# Mutating a minibinder against a fucolectin domain protein

The target is the fucolectin tachylectin-4 pentraxin-1 domain-containing protein from Cyprinoidei.

Target sequence: MHRTKSLHSLLLIICFTQMYITIEKRRYFHFITTLKSCPVQNAALWGKTSQSSNYLQSGPELALDGLLTSWTHTNTETNPWWRVDLLKVYRVNRVTITNRPGNGLRINGAVIRIGNFLDIYKNRICAVISTLADGATATFSCGGMEGRYMIVHIPGDQKILSLSEAGVYGYLAGNSKKCLVKT

Starting binder sequence: MFLGIDLSNLSPEDQARWRRIDAQLEQLRGAPPELRRIIERGLAEGQTLTAIFRQVLAYAAAHGIEVTEEDLQRARAFNRELRDARHKLVEAQ

A model of the two together, with the target as the first chain:
């Protein structure tokens, strides 16, 4: 009984992970060959993450696992930031942000930026998060802004940045022909 | 070989890592069809990872499958390993 329940839990989580890696490889190939539609996939899923500082074990990759019981966490600092490098330039349709459970007011005033510069302040602003409830998800339209980086940062002193999930939904820049065949 | 991907440009250690990852993924042959549909539909519709995972947990609860904190820690460790292995594969291309 106990061993069977643990095996099923591992299978559910591995199945979730397997679908991400399979879909990235197989679905991209299919869409290139069919040119039928261009699903808006989470380009952040396999990106390289970083943040300005790590509080304990709450590293930047925790924004990309979908697990509600874990989140990113910077130290208390001036102008904390979190960044995902999408590894290629994407035309970003929308960004999603899921706030941590508890202490949700900390995210108020966070700025979302899209661009190609390592200097976070040189990148264009997509949106500002005015408020976002504990554990809630908000969607921000970025109107096709192009960028390799998506950044969330909080201006000001004595700030903490925490994210349960960050998503970047768009398509590769330069593959616009595939998305123009959309019916 | 993993998902038909050529691993020959990786170190022997990284090739062995991919073989271990592949062995863990073989358990997907027994994955319930409804769970697979939840995940596939969620991804196709552009749902967030959090939204998809909530549906996976609801499936587990409906079927009497307990997901413990230890299970979640193992999943996080596996995802970190898979992400690192994938990044190294991309770099080797």
């Amino acid at each position: 009984m106990h061993r069977t329940k643990s095996l099923h839990s591992l299978l559910l989580i591995i199945c979730f992970t397997q679908m991400y890696i399979t879909i990235e490889k197989r679905r991209y190939f299919h869409f290139i060959t069919t040119l039928k539609s261009c699903p808006v996939q989470n380009a952040a899923l396999w990106g390289k993450t970083s943040q300005s500082s790590n509080y304990l074990q709450s590293g930047p990759e925790l924004a990309l696992d979908g697990l509600l019981t874990s989140w990113t966490h910077t130290n208390t600092e001036t102008n904390p930031w979190w960044r995902v490098d999408l590894l290629k330039v994407y035309r970003v349709n929308r960004v999603t942000i899921t706030n941590r459970p508890g202490n949700g007011l900390r995210i108020n005033g966070a700025v979302i930026r899209i661009g190609n510069f390592l200097d976070i302040y040189k990148n264009r602003i997509c949106a500002v998060i005015s408020t976002l409830a504990d554990g809630a998800t908000a969607t921000f339209s970025c109107g096709g802004m192009e960028g390799r980086y998506m950044i969330v940062h909080i201006p000001g002193d004595q700030k903490i940045l925490s994210l349960s999930e960050a998503g970047v939904y768009g398509y590769l820049a330069g593959n616009s022909k595939k998305c123009l065949v959309k019916t | 070989m993993f998902l038909g991907i050529d691993l020959s440009n990786l170190s022997p250690e990284d090739q062995a890592r991919w073989r271990r990852i592949d062995a863990q993924l073989e358990q997907l042959r027994g994955a319930p069809p409804e769970l697979r549909r939840i995940i596939e539909r969620g991804l196709a519709e552009g749902q967030t990872l959090t939204a998809i995972f909530r549906q996976v947990l609801a499936y587990a609860a409906a079927h009497g499958i307990e997901v413990t904190e230890e299970d979640l820690q193992r999943a996080r460790a596996f995802n970190r390993e898979l992400r690192d292995a994938r990044h190294k594969l991309v770099e080797a291309q």

All structures and changes in binding described here are computed predictions, not measurements.

## Variant 1: R17Q and T50I

Problem: What happens when the starting binder takes R17Q in helix 1 and T50I in helix 3?

Solution: Predicted binding is improved, and both mutations are carried forward. Binder T50 lies against target L68 and hydrogen-bonds to target E165 through both side chain and backbone. Isoleucine keeps only the backbone bond but, as the binder shifts, fits against target G66, L67, L68, T98, S164 and E165. A larger nonpolar side chain probably suits this leucine-bearing patch, offsetting contacts lost by binder L43 and R54. Binder position 17 has no lasting contact either way, though its contribution cannot be separated out.

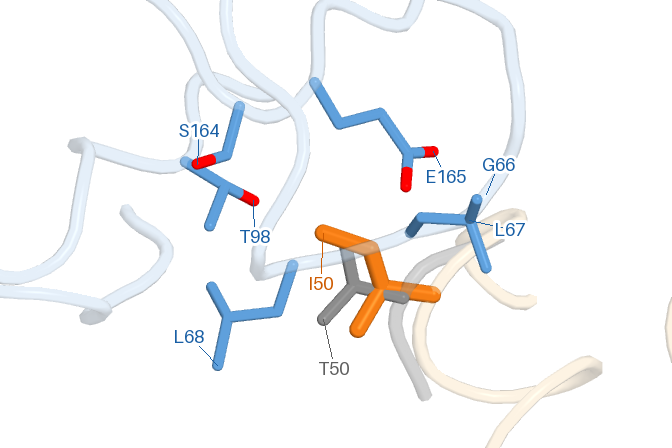
T50I, with the old side chain gray, the new one orange, and target G66, L67, L68, T98, S164 and E165 blue. Only one of the repeated predictions is pictured each time, with dashes for its possible hydrogen bonds; the description keeps to bonds found in a majority of the models.

## Variant 2: A44L and F53V

Problem: How does the best design so far respond to A44L in helix 2 and F53V in helix 3?

Solution: Predicted binding is essentially unchanged, and neither mutation is kept. Binder F53 reaches target L10, I14, G66 and L67, whereas the smaller valine meets only G66. Binder A44 grazes target Y28, and leucine finds no stable partner. The binder shifts, and the lost contacts do not explain why it fares equally well.

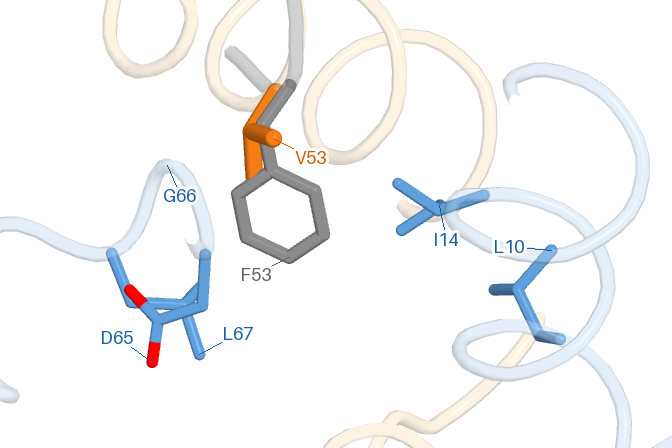
F53V beside target L10, I14, G66 and L67.

## Variant 3: T68S and R83H

Problem: What follows from T68S in a binder loop and R83H in helix 4?

Solution: This variant is expected to be a much weaker binder. Binder R83 hydrogen-bonds to the backbone of target L45 and G47 while resting against W46 and L64; binder T68 has no regular partner. The mutated binder cannot be placed reliably on the target. Histidine may be too short to reach those backbone groups, although T68S could also contribute.

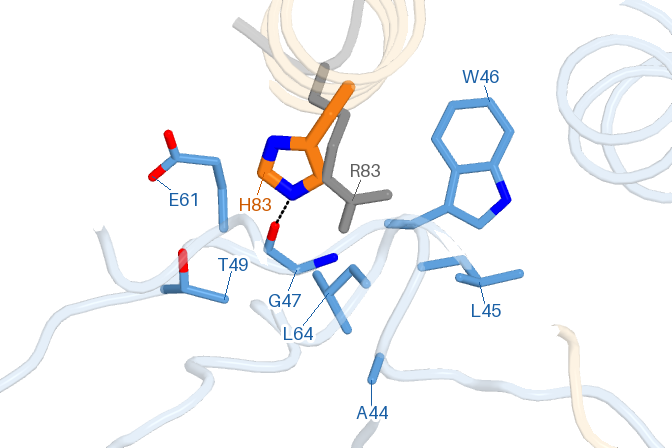
R83H near target L45, W46, G47 and L64.

## Variant 4: R83V

Problem: What does R83V in helix 4 do alone?

Solution: Predicted affinity decreases sharply, and no dependable complex emerges. The valine side chain cannot donate hydrogen bonds to target L45 and G47. Alongside the histidine result, this suggests that the site needs both arginine's reach and its hydrogen-bonding tip.

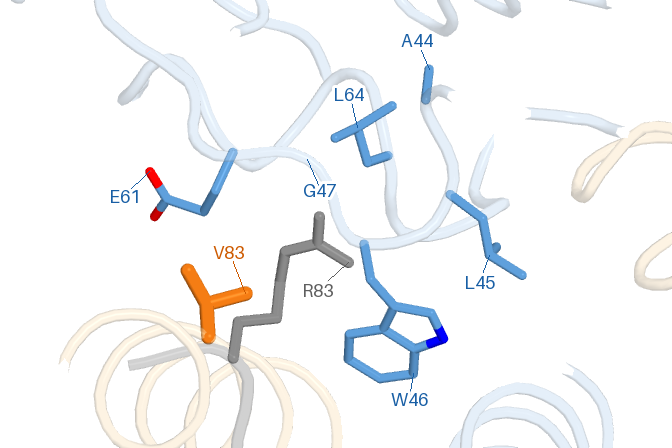
R83V laid onto the earlier design's pose, with target L45, W46, G47 and L64.

## Variant 5: L25F and E40Q

Problem: How do L25F in helix 1 and E40Q in helix 2 affect binding?

Solution: They bring a large predicted loss. Beforehand, binder L25 contacts target M19, and binder E40 sits near the like-charged target E24; afterward, the binding arrangement is uncertain. Glutamine should ease that repulsion, so the bulky phenylalanine is the likelier cause, though neither mutation is tested alone.

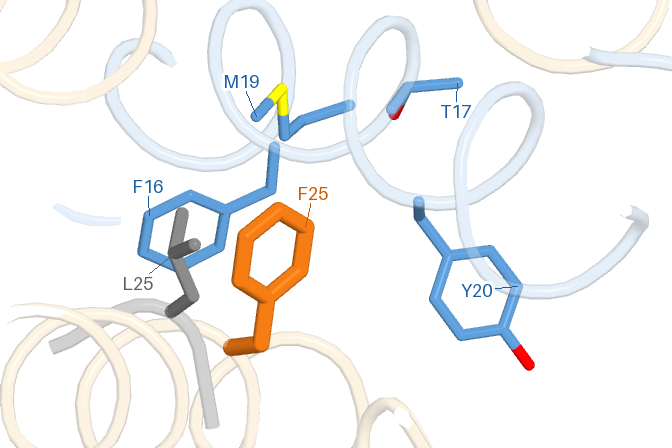
L25F with target F16, T17, M19 and Y20.

## Variant 6: Q47Y and D71L

Problem: What comes of pairing Q47Y, in the loop before helix 3, with D71L in helix 4?

Solution: Predicted binding is greatly reduced, with no clear fit to the target. Binder Q47 hydrogen-bonds through its backbone to target Y169, and binder D71 skims target S6 through S9 and L11. Tyrosine could in principle keep a backbone bond, so these contacts leave the loss unexplained.

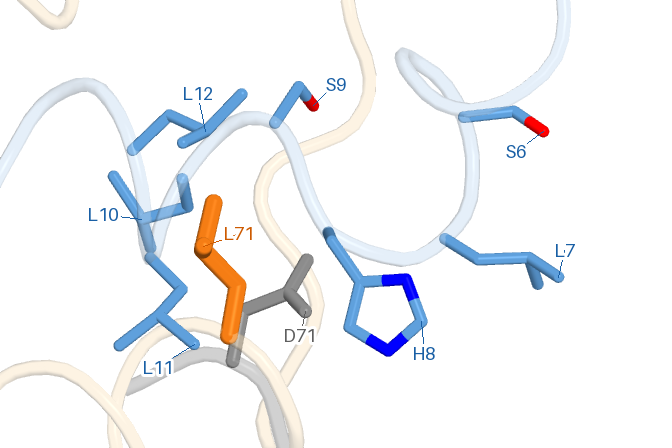
D71L overlaid on the earlier design's pose, beside target S6 through L12.

## Variant 7: R80K and E91Q

Problem: What is the effect of R80K and E91Q, both in helix 4?

Solution: The pair is predicted to diminish binding greatly. Binder R80 forms a salt bridge with target E61, which lysine only brushes. Binder position 91 has no persistent contact in either design. The binder also moves, separating its L3 from target I23. Positive charge alone may not replace arginine's forked tip, but E91Q could share the responsibility.

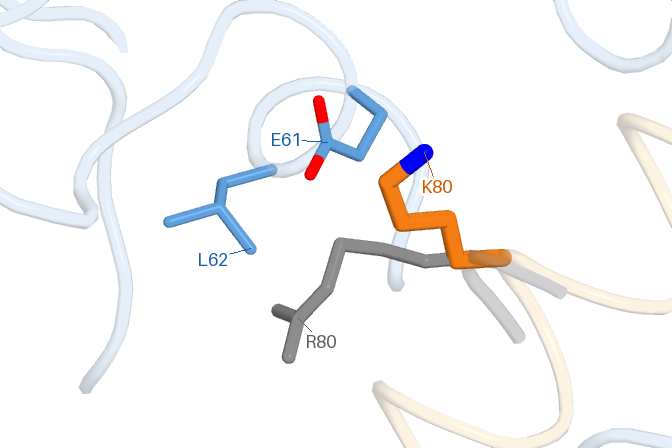
R80K next to target E61 and L62.

## Variant 8: R80P and L82V

Problem: How does the binder fare with R80P and L82V in helix 4?

Solution: Predicted affinity decreases steeply. Binder R80 pairs with target E61 and binder L82 leans on target W46, but the variant has no well-defined placement. Proline removes the charge and probably distorts the helix, while valine may fall short of the tryptophan ring.

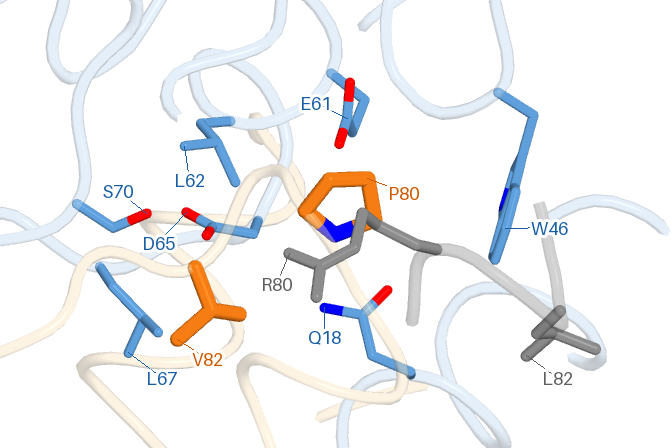
R80P and L82V laid onto the earlier design's pose, near target W46, E61 and D65.

## Variant 9: V56F and F78P

Problem: What results from V56F in helix 3 together with F78P in helix 4?

Solution: A much weaker binder is expected. Binder V56 and F78 touch target I13 and C15, respectively, and the new contacts cannot be assigned with confidence. Phenylalanine may crowd a space suited to valine, or proline may disrupt the backbone hydrogen bonding of helix 4.

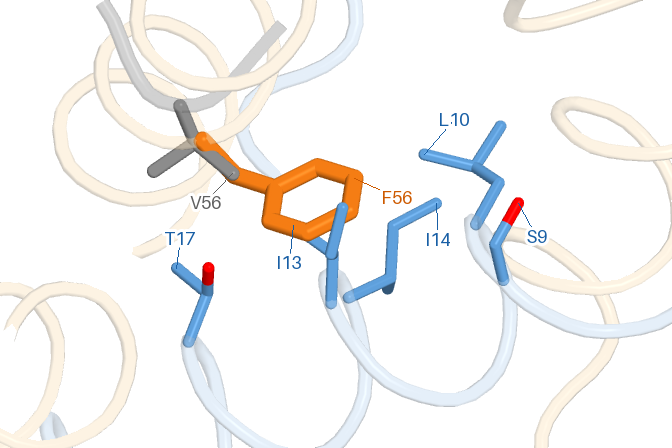
V56F superimposed on the earlier design's pose, with target L10, I13 and I14.

## Variant 10: L49Y

Problem: What does L49Y, at the start of helix 3, do to binding?

Solution: It causes a large predicted loss. Binder L49 nestles against target L45, L64 and E165, and its backbone hydrogen-bonds to E165. With tyrosine, no convincing complex appears. This partly hydrophobic site seems to fit leucine closely, leaving little room for a ring with a polar tip.

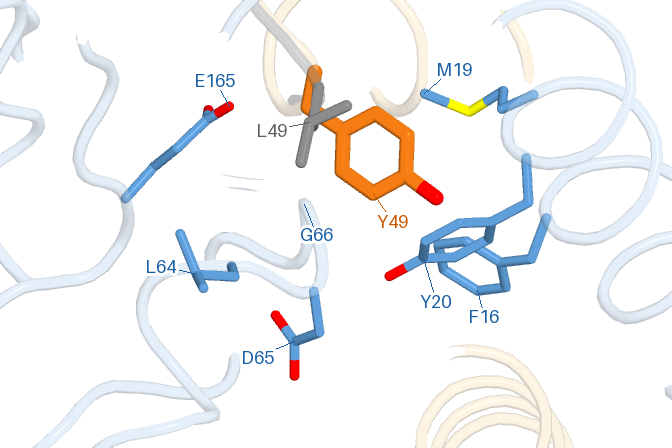
L49Y among target L64, D65, G66 and E165.

## Variant 11: L3P

Problem: How does L3P, in the binder's N-terminal loop, affect binding?

Solution: Predicted affinity increases, and L3P joins R17Q and T50I in the best design so far. Binder L3 touches target I23, while proline has no lasting partner. The binder repositions, and its L28 and I39 part from target F16 and T17. These losses do not explain the gain; proline may stiffen the loop in a useful shape.

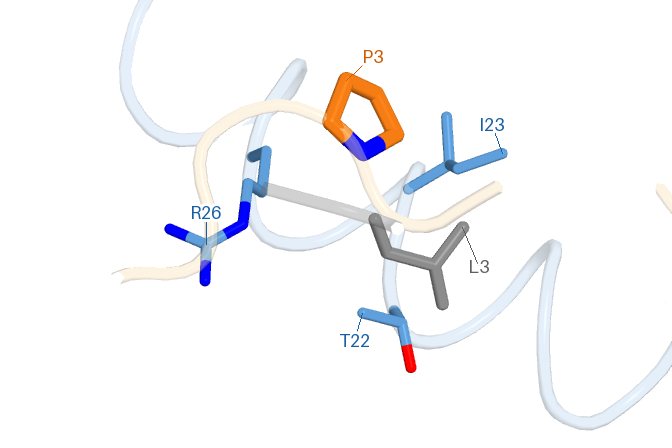
L3P near target T22, I23 and R26.

## Variant 12: A75L

Problem: What changes with A75L in helix 4?

Solution: Predicted binding is strongly reduced. Binder A75 has no consistent contact, whereas leucine reaches target L11, C15 and L67. However, the binder shifts: its Q47 and R83 lose hydrogen bonds to target Y169 and G47, and its L49 leaves target L64. The added bulk appears to pull the binder away from more valuable interactions.

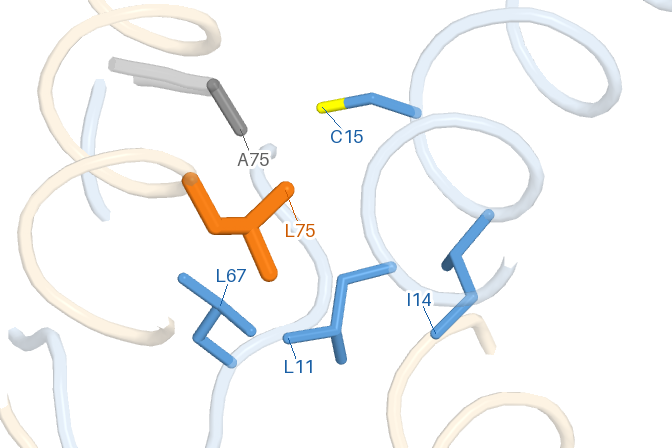
A75L with target L11, I14, C15 and L67.

## Variant 13: D71R

Problem: What happens when D71R reverses a charge in helix 4?

Solution: The mutation is predicted to diminish binding severely. Binder D71 has no steady partner on the target, arginine only grazes target L11, and binder R80 gains contact with target E61. None of this accounts for the loss. Since the variant containing D71L also fares poorly, aspartate may help stabilize the binder's own helix.

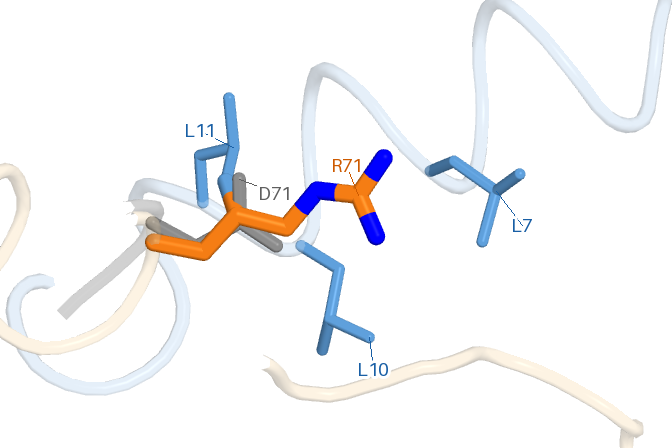
D71R beside target L7, L10 and L11.

## Variant 14: M1S and E66K

Problem: What do M1S at the N-terminus and E66K in the loop before helix 4 do?

Solution: Predicted affinity stays about level, and the best design so far stands. Neither original residue engages the target consistently, nor does serine, and lysine merely skims target H8. Both positions seem peripheral to this interface.

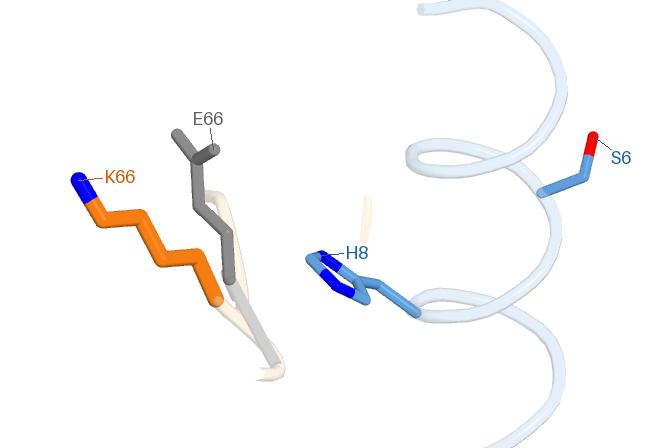
E66K near target S6 and H8.

## Variant 15: G30N and L49P

Problem: How do G30N in helix 1 and L49P in helix 3 alter binding?

Solution: The variant is expected to be a far weaker binder, and its position on the target is unresolved. Binder G30 has no regular contact, but binder L49 still meets target L45 and L64 and bonds to E165. Proline lacks both leucine's shape and a backbone NH, a plausible cause, although G30N may matter too.

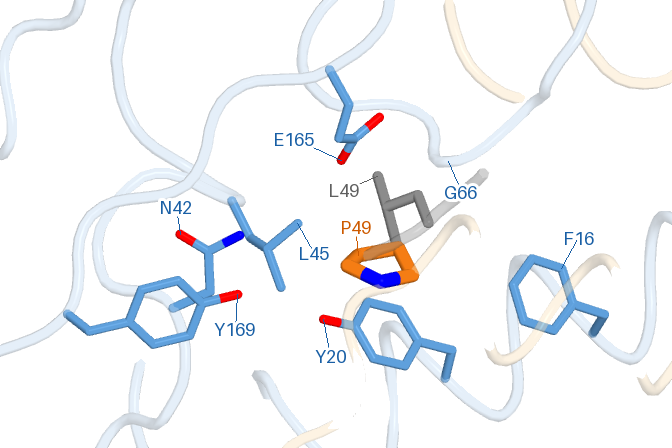
L49P with target L45, G66, E165 and Y169.

## Variant 16: R80L and L82F

Problem: What is the outcome of R80L with L82F in helix 4?

Solution: Predicted affinity decreases greatly, and no trustworthy arrangement is found. In the best design so far, binder R80 only brushes target E61, and binder L82 rests on target W46. Removing a positive charge near the glutamate, crowding the tryptophan, or both could be responsible.

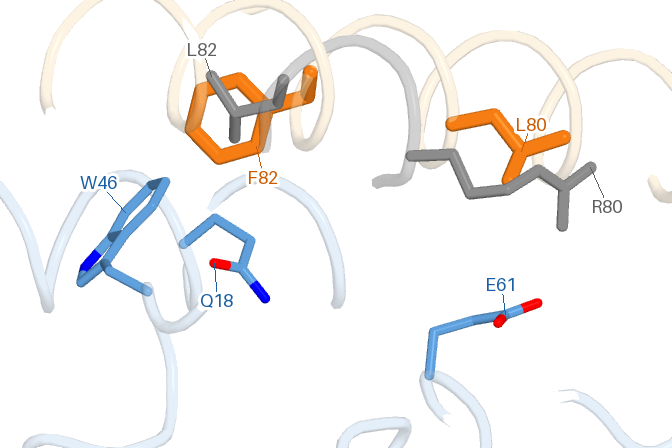
R80L and L82F overlaid on the earlier design's pose, with target Q18, W46 and E61.

## Variant 17: I39V and R86Y

Problem: What follows from I39V in helix 2 and R86Y in helix 4?

Solution: The pair is predicted to boost binding, and both mutations are kept. Binder R86 contacts target W46; tyrosine retains that contact and adds target L87. Binder I39 has no stable partner, and valine lightly touches target T17. Meanwhile, binder R83 trades its hydrogen bond to the backbone of target G47 for one to L64. An aromatic ring plausibly suits the tryptophan and leucine surface, though I39V may contribute.

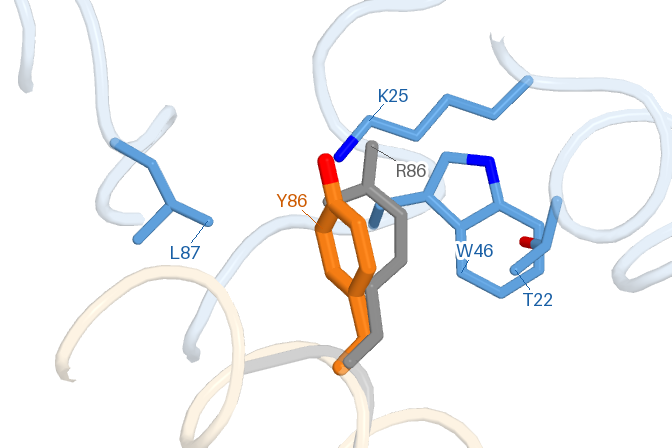
R86Y beside target T22, K25, W46 and L87.

## Variant 18: V67E and L82M

Problem: How does the binder respond to V67E in the loop before helix 4 and L82M within that helix?

Solution: The result is a large predicted loss. Binder V67 has no lasting contact, while glutamate meets target L7. Methionine keeps binder L82's contacts with target M19 and W46 and adds C15. As the binder shifts, its I5, W18 and L25 gain contacts, but its I50 loses target L67 and its V90 loses target L87. New packing on the target's N-terminal stretch may be a poor exchange for these.

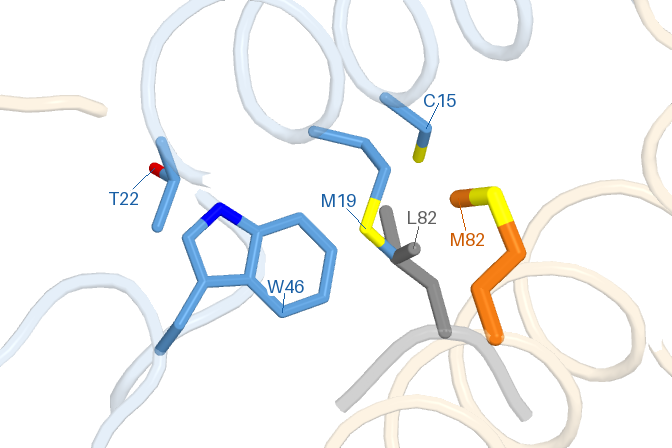
L82M with target C15, M19, T22 and W46.

## The design with L3P, R17Q, I39V, T50I and R86Y

Variant 17 is the best overall and is expected to be a much stronger binder than the starting design.

Final binder sequence: MFPGIDLSNLSPEDQAQWRRIDAQLEQLRGAPPELRRIVERGLAEGQTLIAIFRQVLAYAAAHGIEVTEEDLQRARAFNRELRDAYHKLVEAQ

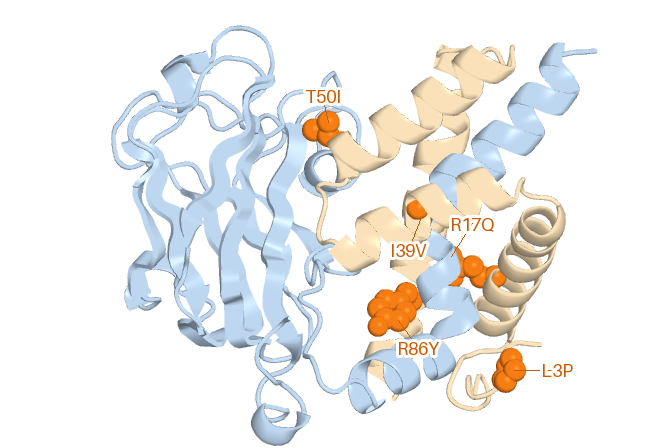
The whole final complex, with the target pale blue, the binder pale orange and the side chains that differ from the start as orange spheres.

## What this target wants from a binder

The predictions favor two anchoring regions. Around the start of helix 3, the backbones of binder G46 and Q47 hydrogen-bond to target R94 and Y169, and those of binder L49 and I50 to target E165. Leucine is preferred at binder position 49, against target L45 and L64, and isoleucine appears to suit position 50, against target G66 through L68.

Along helix 4, the predictions favor arginine at binder position 83 to reach the target backbone, with leucine at 82 and probably tyrosine at 86 around target W46. Binder H87 adds hydrogen bonds to the backbone of target W46 and G47. In the final model, binder R76, R80 and E91 form salt bridges with target D65, E61 and K48, respectively.

The predictions disfavor replacing binder L49, D71 or R83, or enlarging A75 to leucine. Variants that change binder R80 or L82, or put proline in a helix, also fare poorly, though always with a second mutation present. Extra contacts with the target's N-terminal stretch appear not to pay when they disturb the two anchors.